# A nanobody against dynein light chain

Our target is dynein light chain from Mesocestoides corti.

Target sequence: MSAMRPGGIKCKRLRHVLSLTQTRKVTMSVQRLKIECKENQVNTAIQAAQEALNKTRSNQERATYVRQIMDDKYGPAWSCITGQDFGSEIPYLPDHFAFFTVDDVSFLVCKSTDNVKVM

Starting nanobody, numbered sequentially: QVQLVESGGGSVQPGESLRLSCQASGRSISKDDMAWYRQAPGKQRELVARIGSDGRTNYGDSAWGRFTISRDNTRNTVYLQMTSLNVEDTAVYYCNGFRDTSGHRIRIRIYWGRGTQVTVSS

The predicted pose of the binder on its target:
């Protein structure tokens, strides 16, 4: 038994620390595929995506949910594209891009401008 | 655009092995992140295995310890070696990928194959 030292003893660290309390859904697999974004913002986006998959049924609703949380927490103007099959060509602000999957759903979260017109 | 064709599926008995192949055409996939997903009837499509352009692999819970993903960039092909198959592995297996292109713009294009059926009969 050996969760004491990182890299030393093969410990089922995830299993040992997290498995005694089921703190996340076992069926949701998160893969970080391309990250150019602050870690706290990436973690917020991923958590919002996981919540969106639990709370909503369409990719449009999922995109809106994630975008709204990012805008609320970090200010406008975030964008979110959600789906299993899409292409994209988007300019973005440095350090404001994350591409990840939750299960088979891809989330592309980015911020292209700080300047948003409210009409 | 990349086109993917999966092959190697079929019917097998529990405990047997299969090797799936995903042949890409249209361009080299050597710099792409590639994955195998599967979908059983009535279930959501789930990740089986992923292999990055750098060769790093990740496995879904259902595949861990039994399946191995690999790639052969000279043949433009991704493989899934499946061992110790059981009836719960019955599904359509899909290959997918995307290109991770560095630059001043986000250029993400996700692409999928049509799938190959694997049936494990008890």
């Amino acid at each position: 038994m050996s969760a004491m030292r990182p890299g030393g003893i093969k410990c089922k660290r995830l299993r040992h620390v997290l498995s005694l309390t089921q703190t996340r859904k076992v069926t949701m697999s998160v893969q970080r595929l391309k990250i150019e974004c602050k870690e706290n913002q990436v973690n917020t986006a991923i958590q919002a995506a996981q919540e969106a998959l639990n709370k909503t049924r369409s990719n449009q609703e999922r995109a809106t949910y994630v975008r709204q949380i990012m805008d609320d927490k970090y200010g406008p103007a975030w964008s979110c594209i959600t789906g299993q099959d899409f292409g994209s060509e988007i300019p973005y602000l440095p350090d404001h891009f994350a591409f990840f999957t939750v299960d088979d759903v891809s989330f592309l979260v980015c911020k292209s401008t700080d300047n948003v017109k409210v009409m | 655009q990349v086109q993917l064709v999966e092959s190697g599926g079929g019917s097998v008995q529990p405990g047997e092995s299969l090797r799936l192949s995903c042949q890409a055409s249209g361009r080299s996939i050597s710099k792409d992140d590639m994955a195998w997903y599967r979908q059983a009837p009535g279930k959501q499509r789930e990740l089986v295995a992923r292999i990055g352009s750098d060769g790093r692999t990740n496995y879904g819970d259902s595949a861990w310890g039994r399946f191995t993903i690999s790639r052969d960039n000279t043949r433009n092909t991704v493989y899934l070696q499946m061992t110790s198959l059981n009836v719960e592995d019955t599904a359509v297996y899909y290959c997918n990928g995307f290109r991770d292109t560095s630059g001043h713009r986000i250029r993400i294009r996700i692409y999928w194959g049509r799938g190959t059926q694997v049936t494990v009969s008890s």

Every structure and binding outcome here comes from computation rather than experiment.

## CDR2 beside the target's Leu33

We begin in CDR2 with R50I, which is predicted to diminish binding sharply. The binder's Arg50 rests against the target's Leu33, whereas the mutant cannot be placed on the target with confidence. Isoleucine is normally a good partner for leucine, so arginine's reach or polar tip may be what matters. The starting design remains the incumbent, our best so far and the parent of the next mutant.

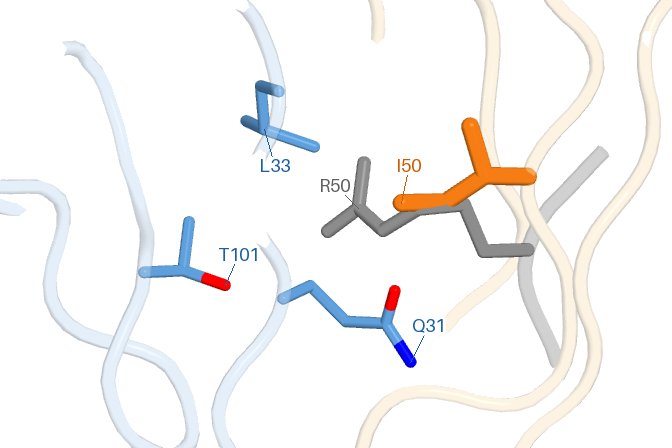
R50I, with the old side chain in gray, the new one in orange, and target residues Gln31, Leu33 and Thr101 in blue. In every panel, a dashed line is a polar contact in that particular model; a bond that most other predictions lack is treated as absent in the text.

## CDR3 and the target's aromatic patch

Moving to CDR3, we have I106V, and predicted affinity decreases. Ile106 forms a backbone hydrogen bond with the target's Ile90 and nestles among its Ile90, Tyr92, Phe97, Leu108 and Cys110. Valine yields no reliable pose; being a carbon smaller, it probably fills this hydrophobic site less well.

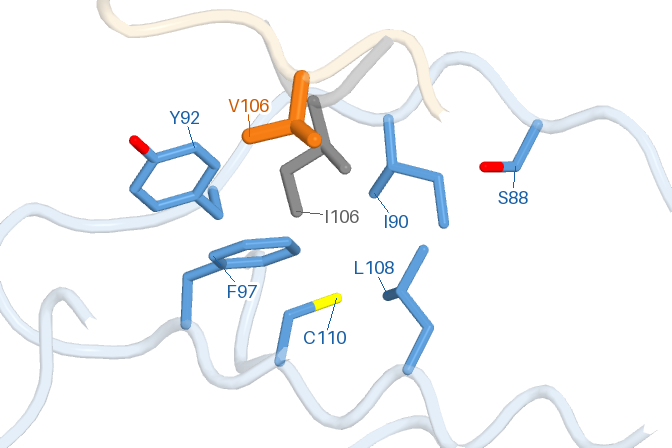
I106V among target residues Ser88, Ile90, Tyr92, Phe97, Leu108 and Cys110.

Nearby in the loop, H104G leaves predicted affinity about the same. Histidine and glycine alike only graze the target's Pro91 and Tyr92. The binder's Arg105 gains a salt bridge to target Glu89 but loses contact with Ile90, and we keep the incumbent.

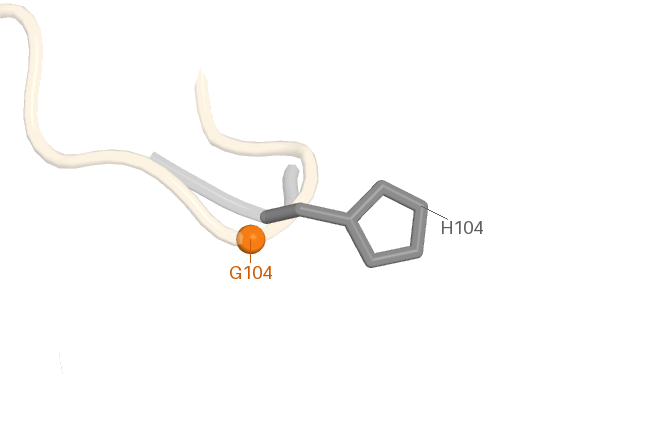
H104G, with no target residue near enough to draw.

Now take D100I, also in CDR3, which is predicted to boost binding. Asp100 lies against the target's Lys34 and forms a salt bridge with it. Isoleucine gives up that charge pair, still touches the lysine, and reaches the target's Phe97 and Phe99. Covering these rings plausibly outweighs both the salt bridge and some packing lost by the binder's Asn58 and Ile106. This mutant becomes the incumbent, and we carry Ile100 forward.

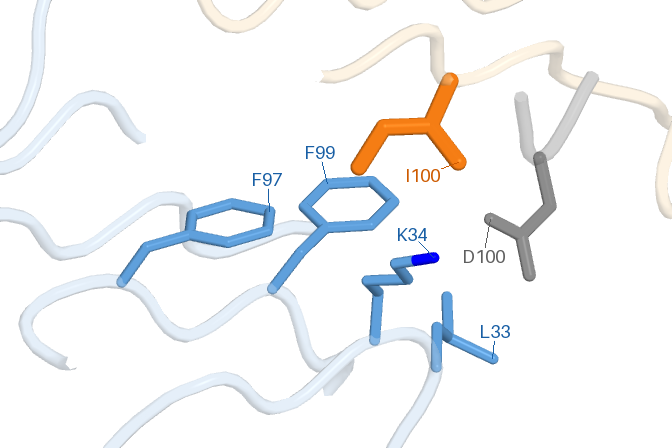
D100I beside target residues Leu33, Lys34, Phe97 and Phe99.

## The outer parts of the loops

In CDR2, R56G is computed to be roughly neutral. Neither arginine nor glycine makes lasting contact with the target here, so there seems little to gain or lose. Arg56 stays.

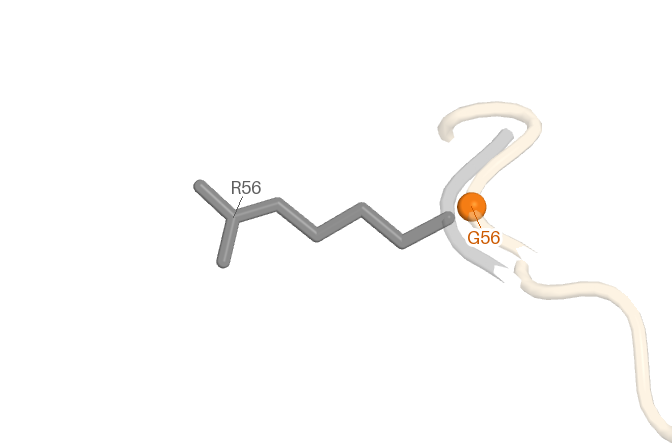
R56G, with no target residue in drawing range.

H104G comes up again, this time alongside Ile100, and predicted affinity hardly moves. Either residue merely brushes the target's Pro91 and Tyr92. The binder's Ser102 picks up a hydrogen bond to target Glu36, and its Ile106 regains packing against target Ile90, but the incumbent stands.

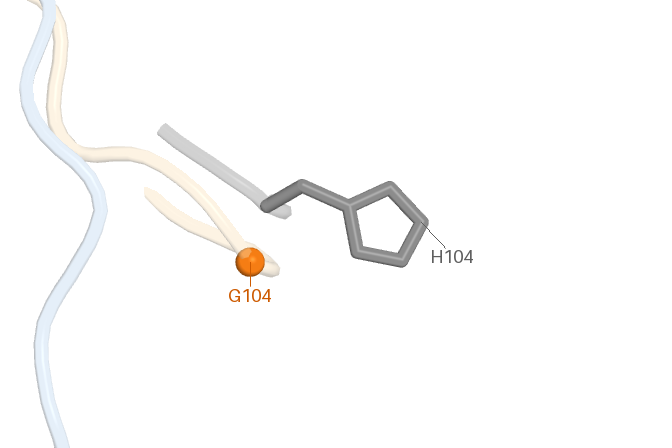
H104G in the Ile100 design, with no target residue close enough to show.

Next door, R105H has essentially no predicted effect. Histidine lies against the target's Glu89, Ile90 and Pro91, just as arginine does. We retain Arg105, although a full positive charge appears dispensable here.

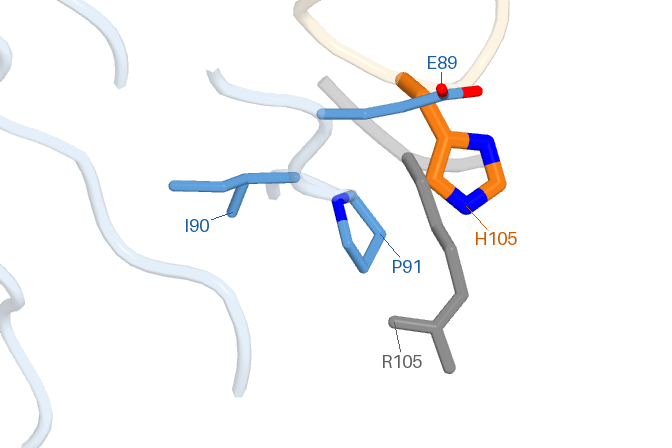
R105H with target residues Glu89, Ile90 and Pro91.

What about G103D, in the same stretch of CDR3? Predicted binding is much the same. Aspartate, like glycine, only skims the target's Tyr92, so its charge can presumably stay in water. Contacts appear elsewhere, including a hydrogen bond from binder Arg50 to target Gln31, yet the replacement is not carried forward.

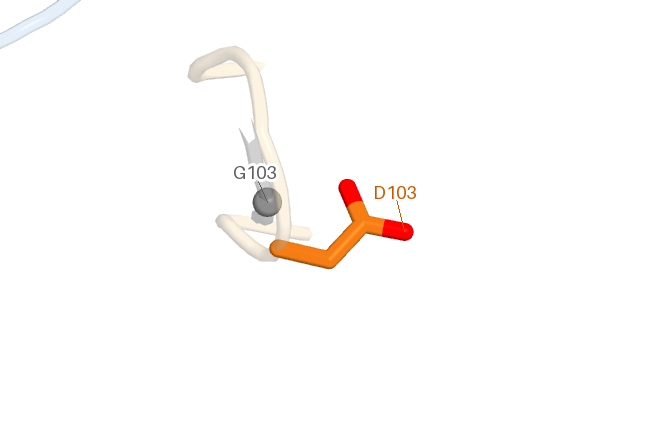
G103D, with no target residue sufficiently near to appear.

## Along the target's strands

Further along CDR3, I108F is predicted to destabilize the complex severely. Ile108 pairs its backbone with the target's Ser88 and sets its side chain against the target's Phe97, Phe99 and Leu108. No convincing arrangement emerges with phenylalanine. Both residues are hydrophobic, so the likely problem is a ring too bulky for the space.

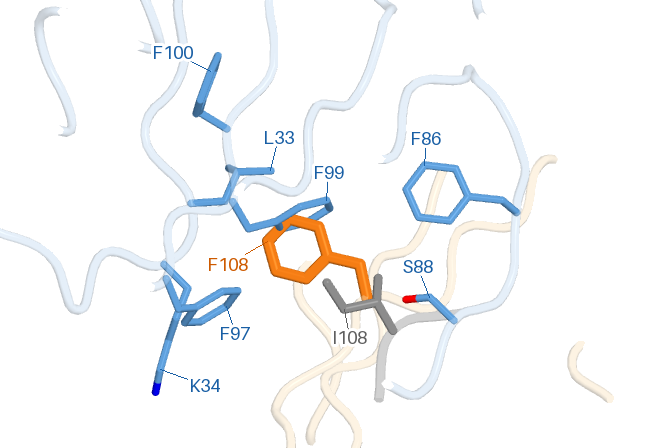
I108F laid onto the earlier design's pose, with target residues including Ser88, Phe97 and Phe99.

For I110Q, the predicted effect is strongly negative. Ile110 of CDR3 contacts the target's Asp85, Phe86 and Phe99, with a backbone hydrogen bond to Phe86. The mutant has no dependable pose, perhaps because a polar amide is costly to bury against aromatic rings.

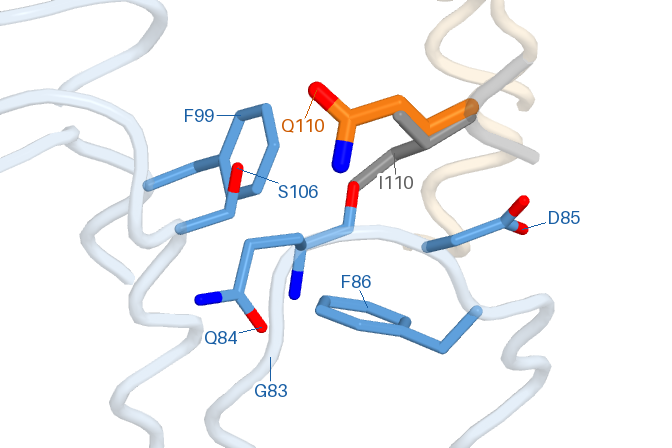
I110Q superimposed on the earlier pose, with target residues including Asp85, Phe86 and Phe99.

Back in CDR2, R50N is computed to be highly unfavorable. Where arginine leans on the target's Leu33, asparagine leaves the nanobody's placement uncertain. Isoleucine fares similarly, and since both are shorter and uncharged, we can suspect length or charge without separating the two.

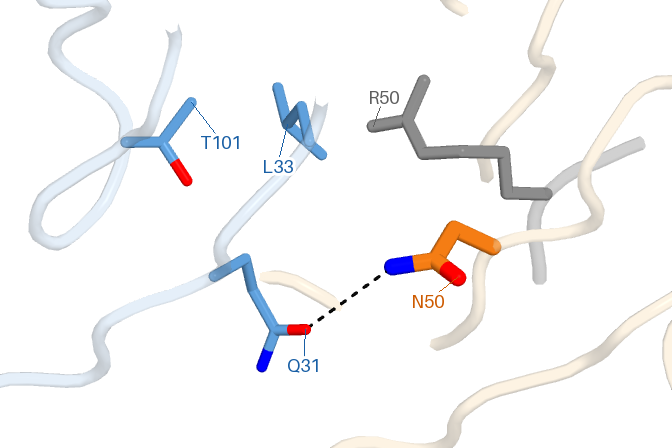
R50N near target residues Gln31, Leu33 and Thr101.

With R105E in CDR3, predicted affinity decreases steeply. Arg105 sits along the target's Glu89, Ile90 and Pro91, while the mutant gives no trustworthy complex. Recall that histidine is tolerated: repulsion from Glu89 is therefore a likelier explanation than the loss of arginine itself.

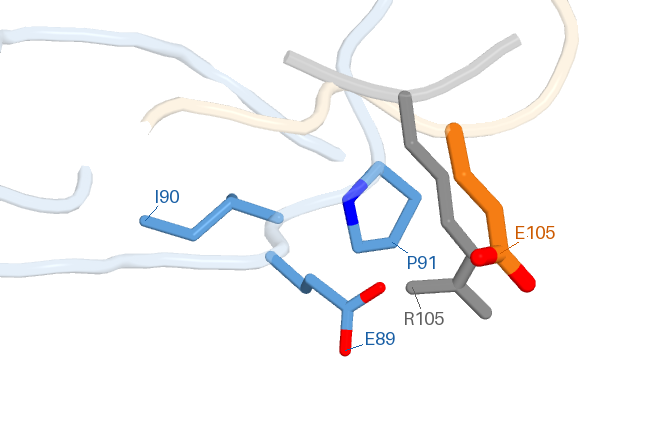
R105E alongside target residues Glu89, Ile90 and Pro91.

One position on, I106D is predicted to diminish binding greatly. In the incumbent, Ile106 bonds to the backbone of target Ile90 and touches the target's Tyr92 and Phe97. With aspartate, the pose is unresolved. Valine's smaller penalty suggests that losing bulk hurts here and burying a charge hurts more.

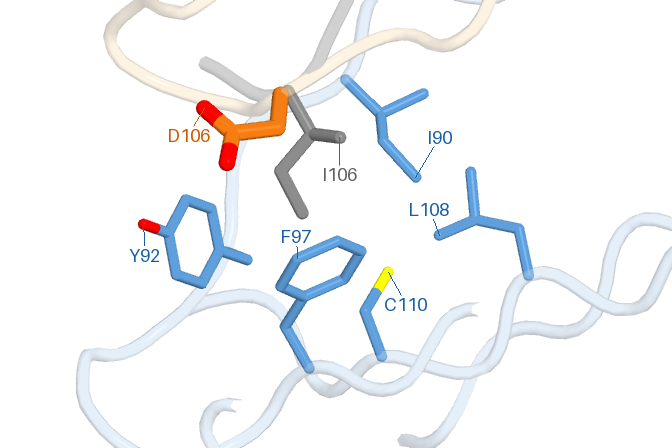
I106D overlaid on the earlier pose, with target residues Ile90, Tyr92, Phe97, Leu108 and Cys110.

Now consider I110M, whose predicted effect is also strongly negative. Methionine preserves the backbone hydrogen bond to target Phe86 and the packing against Asp85 and Phe86, but leaves the target's Phe99 for its Gln84 and Ser106. Taken with glutamine, this suggests that a branched hydrophobic side chain against Phe99 suits the site better than a long, flexible one.

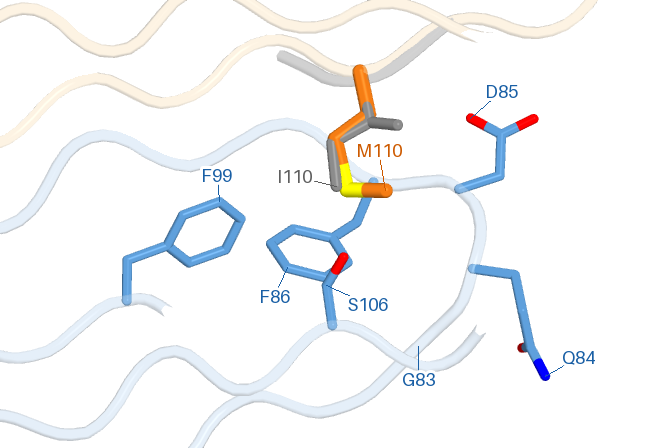
I110M with target residues Gly83, Gln84, Asp85, Phe86, Phe99 and Ser106.

The neighboring replacement, R109G, is predicted to destabilize the complex substantially. Arg109 makes only glancing contact with the target's Phe86 and Gly87, yet the mutant cannot be positioned reliably. The contacts don't explain this; glycine may loosen a segment that pairs with the target's backbone. Our incumbent still carries D100I alone.

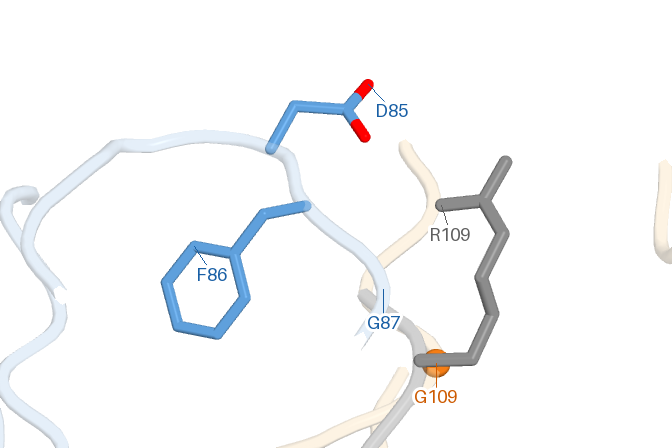
R109G mapped onto the earlier pose, with target residues Asp85, Phe86 and Gly87.

At the base of CDR3, F98W is computed to be favorable. Phe98 packs against the target's Leu33 and Phe99. Tryptophan keeps those partners, extends to target Thr101 and hydrogen-bonds to target Ser106. Its larger ring and NH group seem to suit this partly polar surface. Elsewhere, binder Tyr37 gains contact with target Asp103, binder Ile100 reaches target Leu33, and binder Arg50 hydrogen-bonds to target Gln31. This mutant takes over as the incumbent.

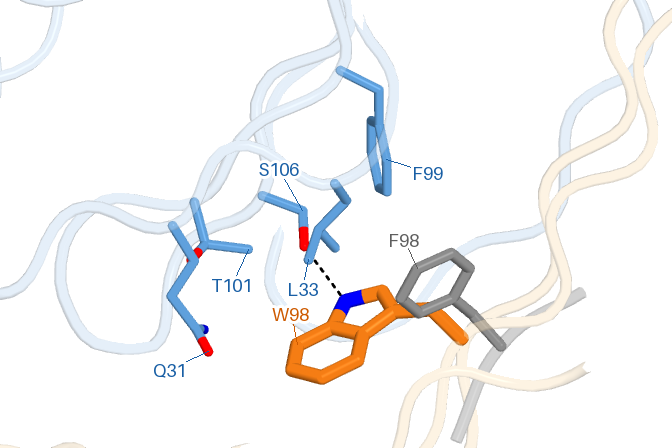
F98W among target residues Gln31, Leu33, Phe99, Thr101 and Ser106.

## The whole interface

Our best design combines D100I and F98W. Its predicted binding is far better than that of the starting nanobody, though confidence in the modelled interface is moderate.

Final sequence: QVQLVESGGGSVQPGESLRLSCQASGRSISKDDMAWYRQAPGKQRELVARIGSDGRTNYGDSAWGRFTISRDNTRNTVYLQMTSLNVEDTAVYYCNGWRITSGHRIRIRIYWGRGTQVTVSS

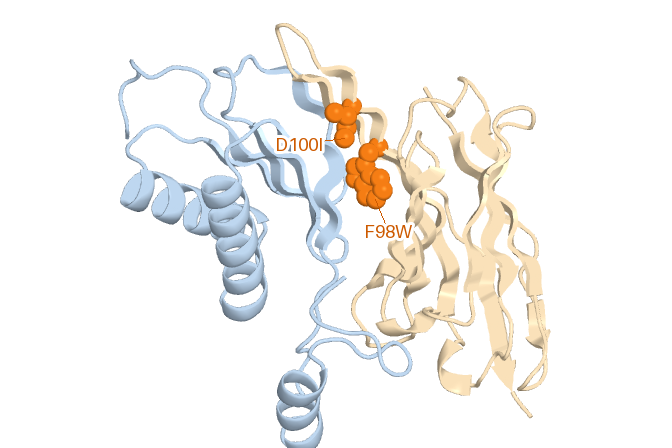
The final complex, with the target in pale blue, the binder in pale orange, and the D100I and F98W side chains as orange spheres.

So what does this target want? The predictions favor a CDR3 whose Ile106, Ile108 and Ile110 pair their backbones with the target's Ile90, Ser88 and Phe86 while their side chains cover a largely aromatic surface. Isoleucine beats every alternative tried at those positions. Alongside them, the predictions favor tryptophan at binder position 98 and a hydrophobic isoleucine at 100, both against the target's Leu33 and Phe99.

Around this core, they favor keeping the binder's Arg50 and Arg109, with arginine or histidine at 105, while the replacements at 56, 103 and 104 matter little. The binder's Tyr37, Arg45, Leu47, Arg107 and Trp112 also contact the target, but their preferences are untested. Above all, the predictions advise against shorter, neutral residues at binder position 50, acids at 105 or 106, a bulky ring at 108, glycine at 109, and long, flexible side chains at 110.